The starting design is an antibody Fv modelled against L-rhamnose mutarotase from Chloroflexota. It sits across helices, strands and loops of the target, mainly through its heavy chain.

Target sequence: MKRIGMTWRVDPAHWQAYKDIHLNPWPELLEAIRAVGIHNYSIFAFPDAPNGGRTRVFAYMEYEGDDILEAFAQLAQTEVKKKWDTEVTTWVLPEAFDGSGVQFLPLEQIFFCP

Starting design: VH: EVQLVESGGGVVQPGRSLRLSCAASGFISEFYYLHWVRQAPGKGPEWVAVIRGASGKTHSADSVKGRFTISRDNSFNTLYLQMNSLGPEDTAVYYCAREGVNFFRPTDEGPFDFWGQGTLVTVSS VL: QSVLTQPPSVSGAPGQRVTISCTGSSSNIGAGSYVHWYQQLPGRAPKLLIFDDNKRASGVPDRFSGSKSGTSASLAITGLQTEDEAYYYCQSYDKSTKEWVFGGGTKVTVL

Nothing here is measured in a lab; every structure and effect is a computed prediction. Binder residues carry the prefix H: (heavy) or L: (light), target residues carry none, and numbering is sequential along each chain rather than by an antibody scheme.

In CDR-H3, H:F103 and H:F104 lie on a hydrophobic patch formed by M6, W8, L69, F72 and F104, while H:R98 forms a salt bridge with D98. CDR-H1 rests against I4, I68 and P106, CDR-H2 faces the acidic D67 and E70, and the light chain touches the loop around G101. Each variant is built on, and compared with, the best design so far, called the incumbent.

Our model suggests that H:S55Y with H:D113L hinders recognition of the target. In CDR-H2, H:S55 hydrogen-bonds to D67 and E70, whereas tyrosine only leans on D66, and neighbouring H:A54 stops packing on D67. At the base of CDR-H3, H:L113 keeps the aspartate's contact with S100. A small hydroxyl side chain may suit the acidic edge better than a ring.

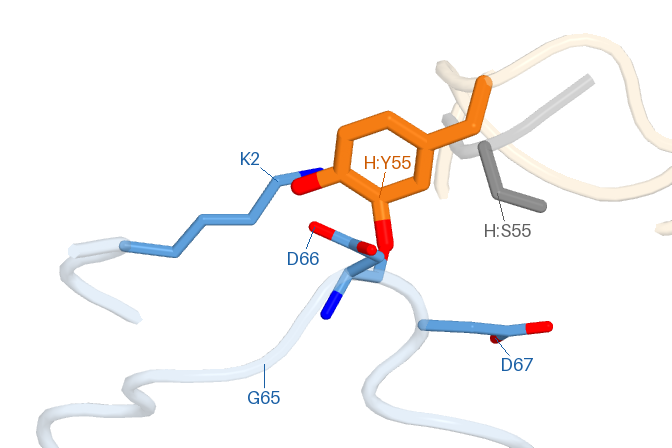
H:S55Y near D66 and D67, with the old binder overlaid on the new pose, the old side chain gray, the new one orange and target residues blue. Each close-up shows one of several predicted models, with close polar atoms joined by dashes; the text goes by what most predictions agree on, which may be fewer bonds.

The H:I28A, H:F103M variant's predicted engagement with the target intensifies. In CDR-H1, alanine gives up the isoleucine's packing on P106, L107 and E108. Position H:103 moves from M6, L69 and F72 to W8, Y41 and F72, and its backbone hydrogen-bonds to K81, while H:F104 gains V92 and Q103. Flexible methionine may let the loop settle differently, though the swaps are not tested apart. Both pass into the incumbent.

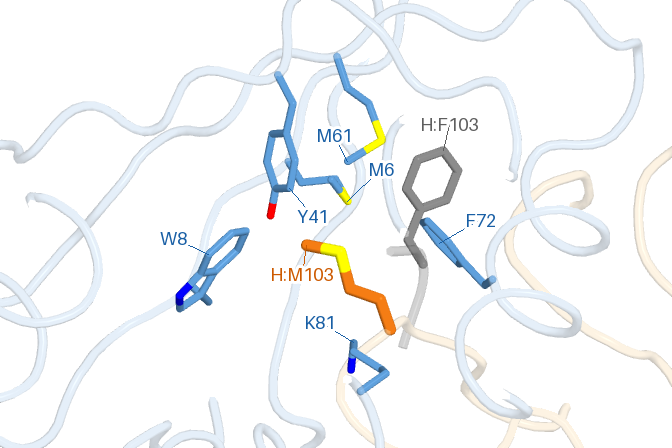
H:F103M near W8, Y41, F72 and K81, with the old binder overlaid on the new pose.

With H:R52E and L:S58T, the binder's predicted hold on the target is much looser. H:R52 in CDR-H2 grazes D67, and glutamate there brings negative charge close to both D67 and E70, making repulsion a plausible cause. In CDR-L2, serine's packing on A96 gives way to glancing threonine contacts with P94, E95, A96 and G101.

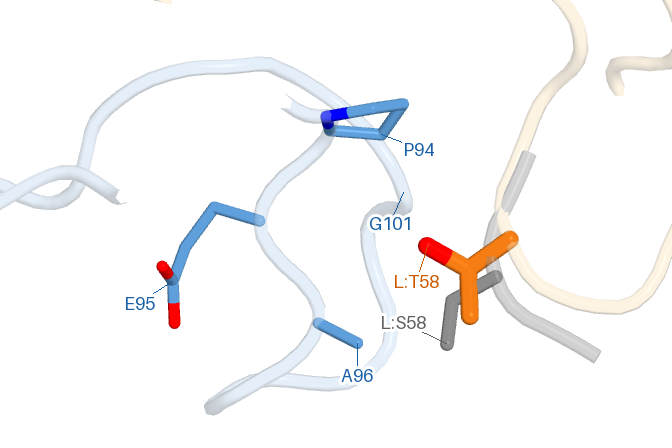
L:S58T beside P94, E95, A96 and G101.

Our model suggests that H:E99Q with L:W100Y enhances recognition. Neither position, in CDR-H3 and CDR-L3 respectively, touches the target consistently before or after. Nearby H:V101, however, now packs on M6, F72 and P106, while H:A54 and H:S55 lose their backbone hydrogen bonds to D67. The effect appears indirect, perhaps through a reshaped CDR-H3 or less negative charge near an acidic surface. Both swaps carry forward.

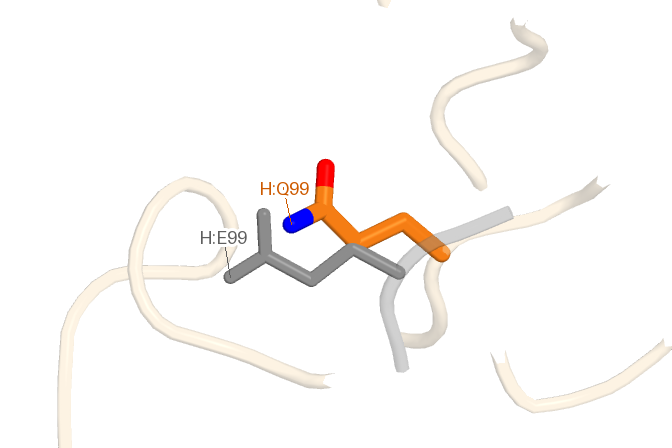
H:E99Q, with no target residue close enough to be drawn.

The H:S55Q, H:P106Y variant's predicted engagement fades sharply. Glutamine only brushes D67, losing the serine's hydrogen bond. H:P106 in CDR-H3 rests on the helix at A73 and Q77, but tyrosine finds no lasting partner. The pose shifts and H:V101 leaves M6 and F72. Proline's compact, rigid ring may help hold the loop against this helix.

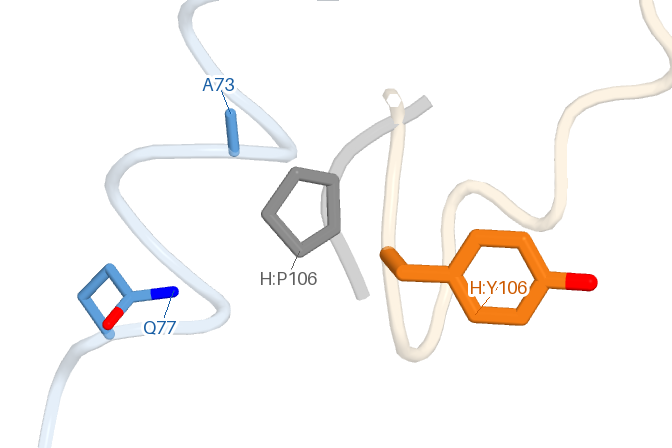
H:P106Y near A73 and Q77.

For H:E30Y with H:F104M, the modelled hold is far looser. Position H:30 in CDR-H1 has no stable target contact with either side chain. H:F104 spans D85, V88, T89, V92, Q103 and F104; methionine retains much of this but misses V88 and V92, and H:V101 slips off M6 and F72. A broad ring probably fills this site better than a slender chain.

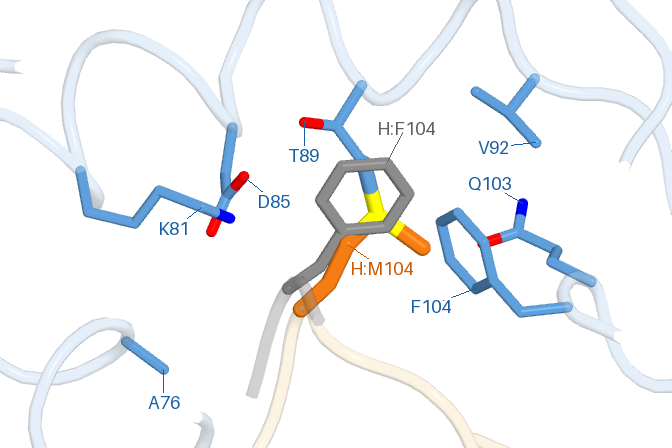
H:F104M among D85, T89, V92, Q103 and F104.

Our model suggests that H:Y32R with H:F104G severely hinders recognition. In CDR-H1, the tyrosine ring lies on P106, whereas arginine only skims L69, L105 and P106. Glycine, with no side chain, vacates the H:F104 site and is left with faint contacts to K81 and D85. Lost nonpolar packing at either position could account for the drop.

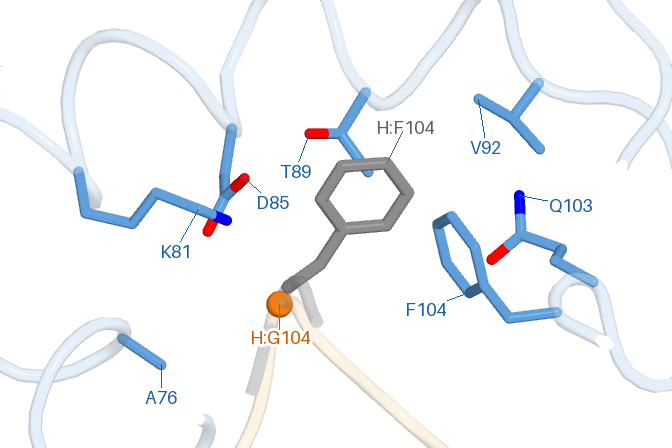
H:F104G near K81, D85, T89 and F104.

The H:R105P, H:D113N variant's predicted engagement falls steeply. Arginine and proline at H:105 both just reach A76, while asparagine keeps the aspartate's contact with S100 but not V102. The pose shifts, with H:V2 leaving D98 and H:V101 leaving M6 and F72. The small local differences explain little, so a change in CDR-H3 shape is a reasonable guess.

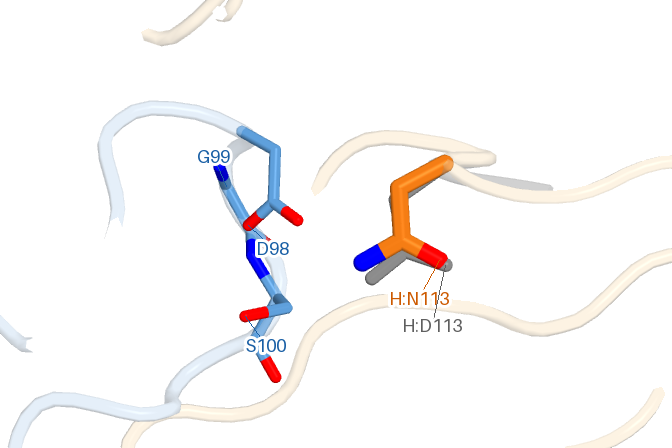
H:D113N near D98, G99 and S100, with the old binder overlaid on the new pose.

Swapping in H:R98N and L:F51Y makes the predicted hold much looser. Neutral, shorter asparagine loses the salt bridge to D98. The framework residue L:F51 packs on P94, V102 and Q103, whereas tyrosine lies on S100 and G101 in a shifted pose. Both the ion pair and the fit of the ring may help position the binder on this loop.

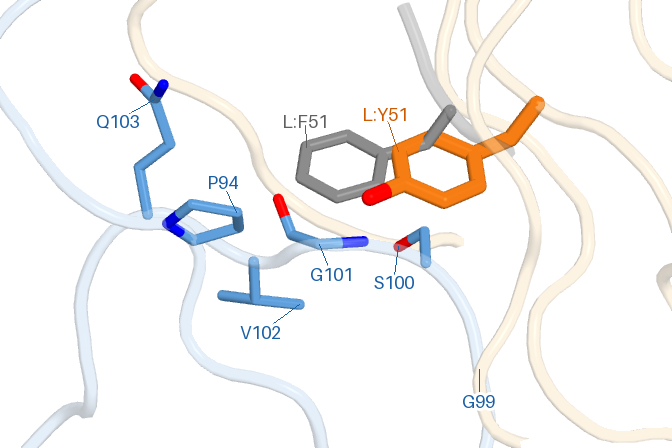
L:F51Y near P94, S100, G101, V102 and Q103.

Our model suggests that H:Y33R with H:P111F greatly hinders recognition. In CDR-H1, H:33 trades packing on L69 for a salt bridge to E70. H:R52 also pairs with E70, but H:K57 loses it and H:S55 leaves D67. In CDR-H3, phenylalanine packs on V102, which proline only grazed. The new salt bridges may simply compete for one carboxylate while a hydrophobic contact is given up.

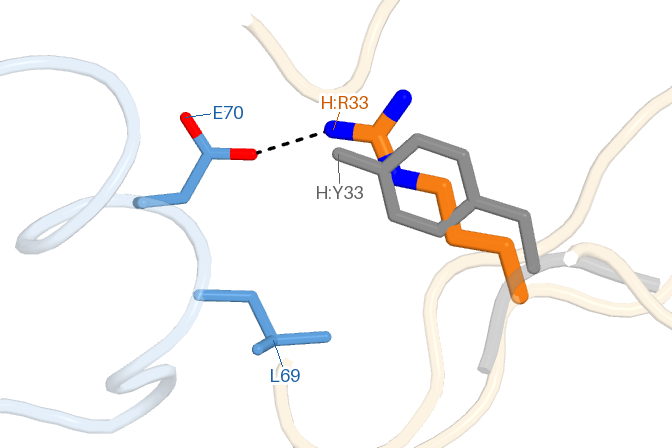
H:Y33R beside L69 and E70.

The H:R98K, L:F51L variant's predicted engagement weakens considerably. Lysine preserves the salt bridge to D98, but leucine loses the ring's packing on P94, V102 and Q103 and merely brushes G101. H:V101 also leaves M6, F72 and P106. Keeping the charge is not sufficient here, and the contacts hint that L:51 needs phenylalanine's shape as well as its hydrophobicity.

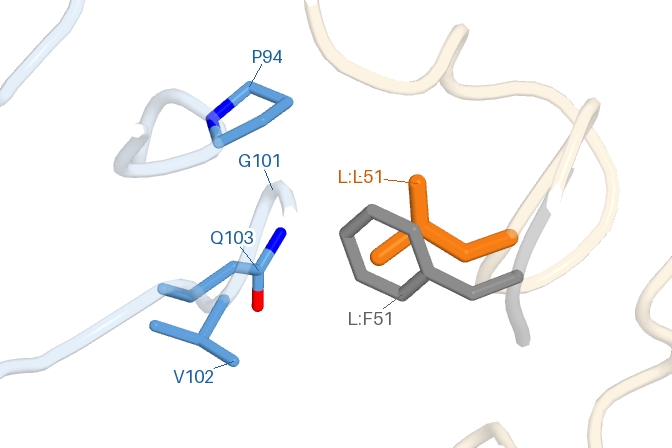
L:F51L near P94, G101, V102 and Q103.

With H:K57R and H:D113P, the computed hold is far looser. Arginine in CDR-H2 keeps the lysine's salt bridge to E70 and adds D66. Proline touches D98 and S100 in place of S100 and V102, while H:V2 loses D98 and H:V101 loses M6 and F72. A disturbance at the base of CDR-H3 may outweigh the added ion pair.

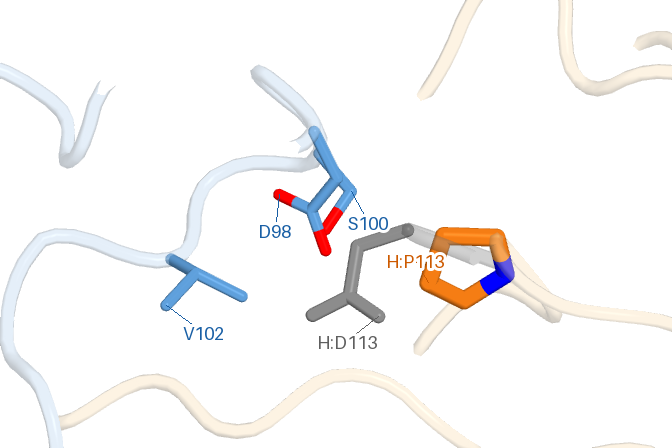
H:D113P near D98, S100 and V102.

Our model suggests that H:Y32W with H:F104S strongly impairs recognition. Tryptophan keeps P106 and adds V102. Serine hydrogen-bonds to K81, D85 and T89 but gives up the ring's packing on V88, V92, Q103 and F104, and H:V101 loses M6 and P106. As with methionine and glycine, reduced coverage of this site is a plausible cause, and polar bonds do not appear to replace it.

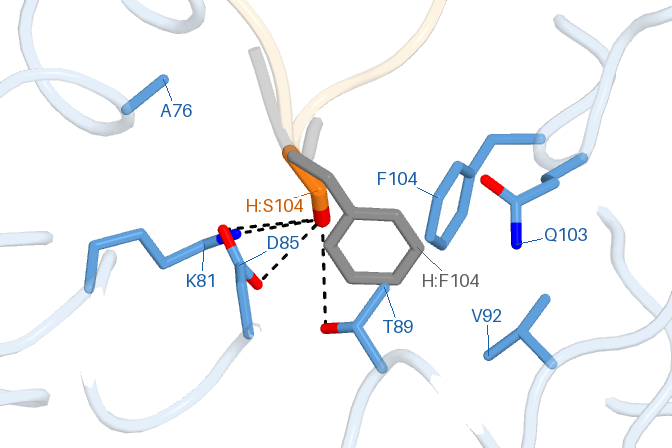
H:F104S near K81, D85 and T89.

The H:Y32W, H:K57G variant's predicted engagement fades markedly. This time tryptophan packs on V102 instead of P106, and glycine removes the salt bridge to E70. H:A54 and H:S55 regain backbone hydrogen bonds to D67, but H:V101 comes off M6, F72 and P106. The bulkier ring may crowd H:V101, although the lost salt bridge could also be responsible.

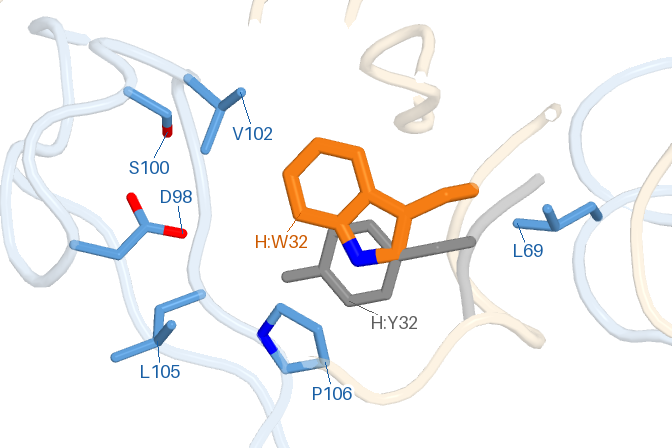
H:Y32W near V102 and P106.

For H:V101E with H:N102W, the predicted hold is much looser. Glutamate abandons the valine's site on M6, L69, F72 and P106 and hydrogen-bonds to the backbone of Q103 and F104. Tryptophan loses the asparagine's hydrogen bond to Q103 and moves onto M6, I68, L69 and F72, while H:F104 loses D85 and V88. A charge seems ill suited to the hydrophobic patch, and the rearranged loop does not compensate.

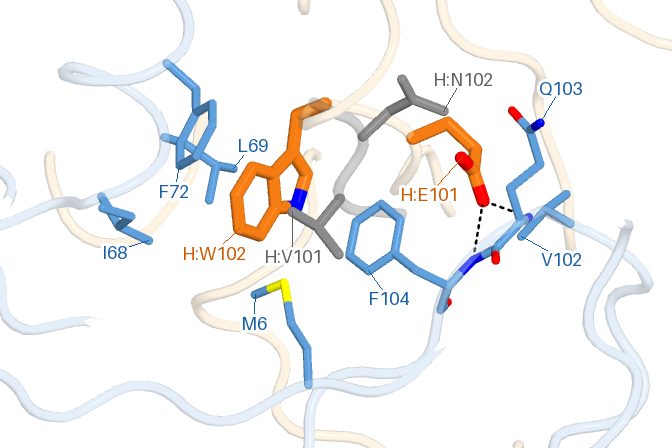
H:V101E and H:N102W among M6, L69, F72, Q103 and F104.

Our model suggests that H:V101P with H:M103F enhances recognition. Proline keeps the valine's packing on M6, L69, F72 and P106 and may stiffen the loop. Phenylalanine retains the methionine's contacts with M6, W8, F72 and F104, along with the backbone hydrogen bond to K81, and also reaches M61. H:S55 lets go of D67. Both swaps are kept, restoring the original residue at H:103, so methionine is not required there.

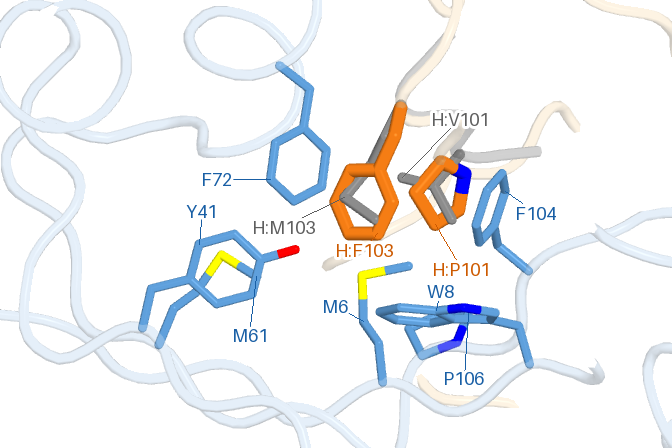
H:M103F and H:V101P among M6, W8, M61, F72, F104 and P106.

This variant is the best overall, with a confidently modelled interface and predicted binding far better than the start. Its net swaps are H:I28A, H:E99Q, H:V101P and L:W100Y.

Final design: VH: EVQLVESGGGVVQPGRSLRLSCAASGFASEFYYLHWVRQAPGKGPEWVAVIRGASGKTHSADSVKGRFTISRDNSFNTLYLQMNSLGPEDTAVYYCARQGPNFFRPTDEGPFDFWGQGTLVTVSS VL: QSVLTQPPSVSGAPGQRVTISCTGSSSNIGAGSYVHWYQQLPGRAPKLLIFDDNKRASGVPDRFSGSKSGTSASLAITGLQTEDEAYYYCQSYDKSTKEYVFGGGTKVTVL

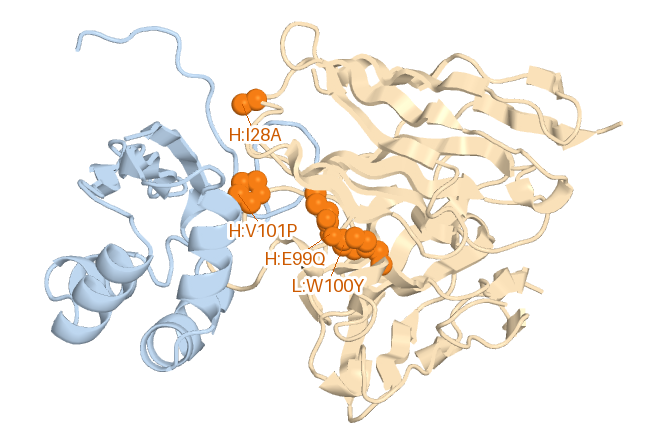
The final complex, with the target pale blue, the binder pale orange and side chains that differ from the start as orange spheres.

Because the swaps come in pairs, preferences at single positions remain inferences. The predictions chiefly favor a CDR-H3 that covers the target's hydrophobic patch. This means a compact nonpolar residue, proline or valine, at H:101 against M6, L69, F72 and P106; phenylalanine or methionine at H:103 against W8 and F72; and phenylalanine at H:104 against V88, V92 and F104. H:N102 supplies a hydrogen bond to Q103, and H:P106 rests on A73 and Q77. Loss of packing at H:101 recurs in most of the variants predicted to be much weaker.

Around this core, the predictions favor keeping the aromatic H:F31, H:Y32 and H:Y33 on I68, L69 and P106, and L:F51 on P94 and V102. They also favor H:R98 opposite D98, H:K57 opposite E70, aspartate at H:113 and a small residue at H:55. The CDR-H2 hydrogen bonds to D67 and the packing of H:I28 appear dispensable. They disfavor negative charge facing D67 and E70 or the hydrophobic patch, a smaller side chain at H:104, proline at H:105 or H:113, and extra polar bonds gained at the expense of core packing.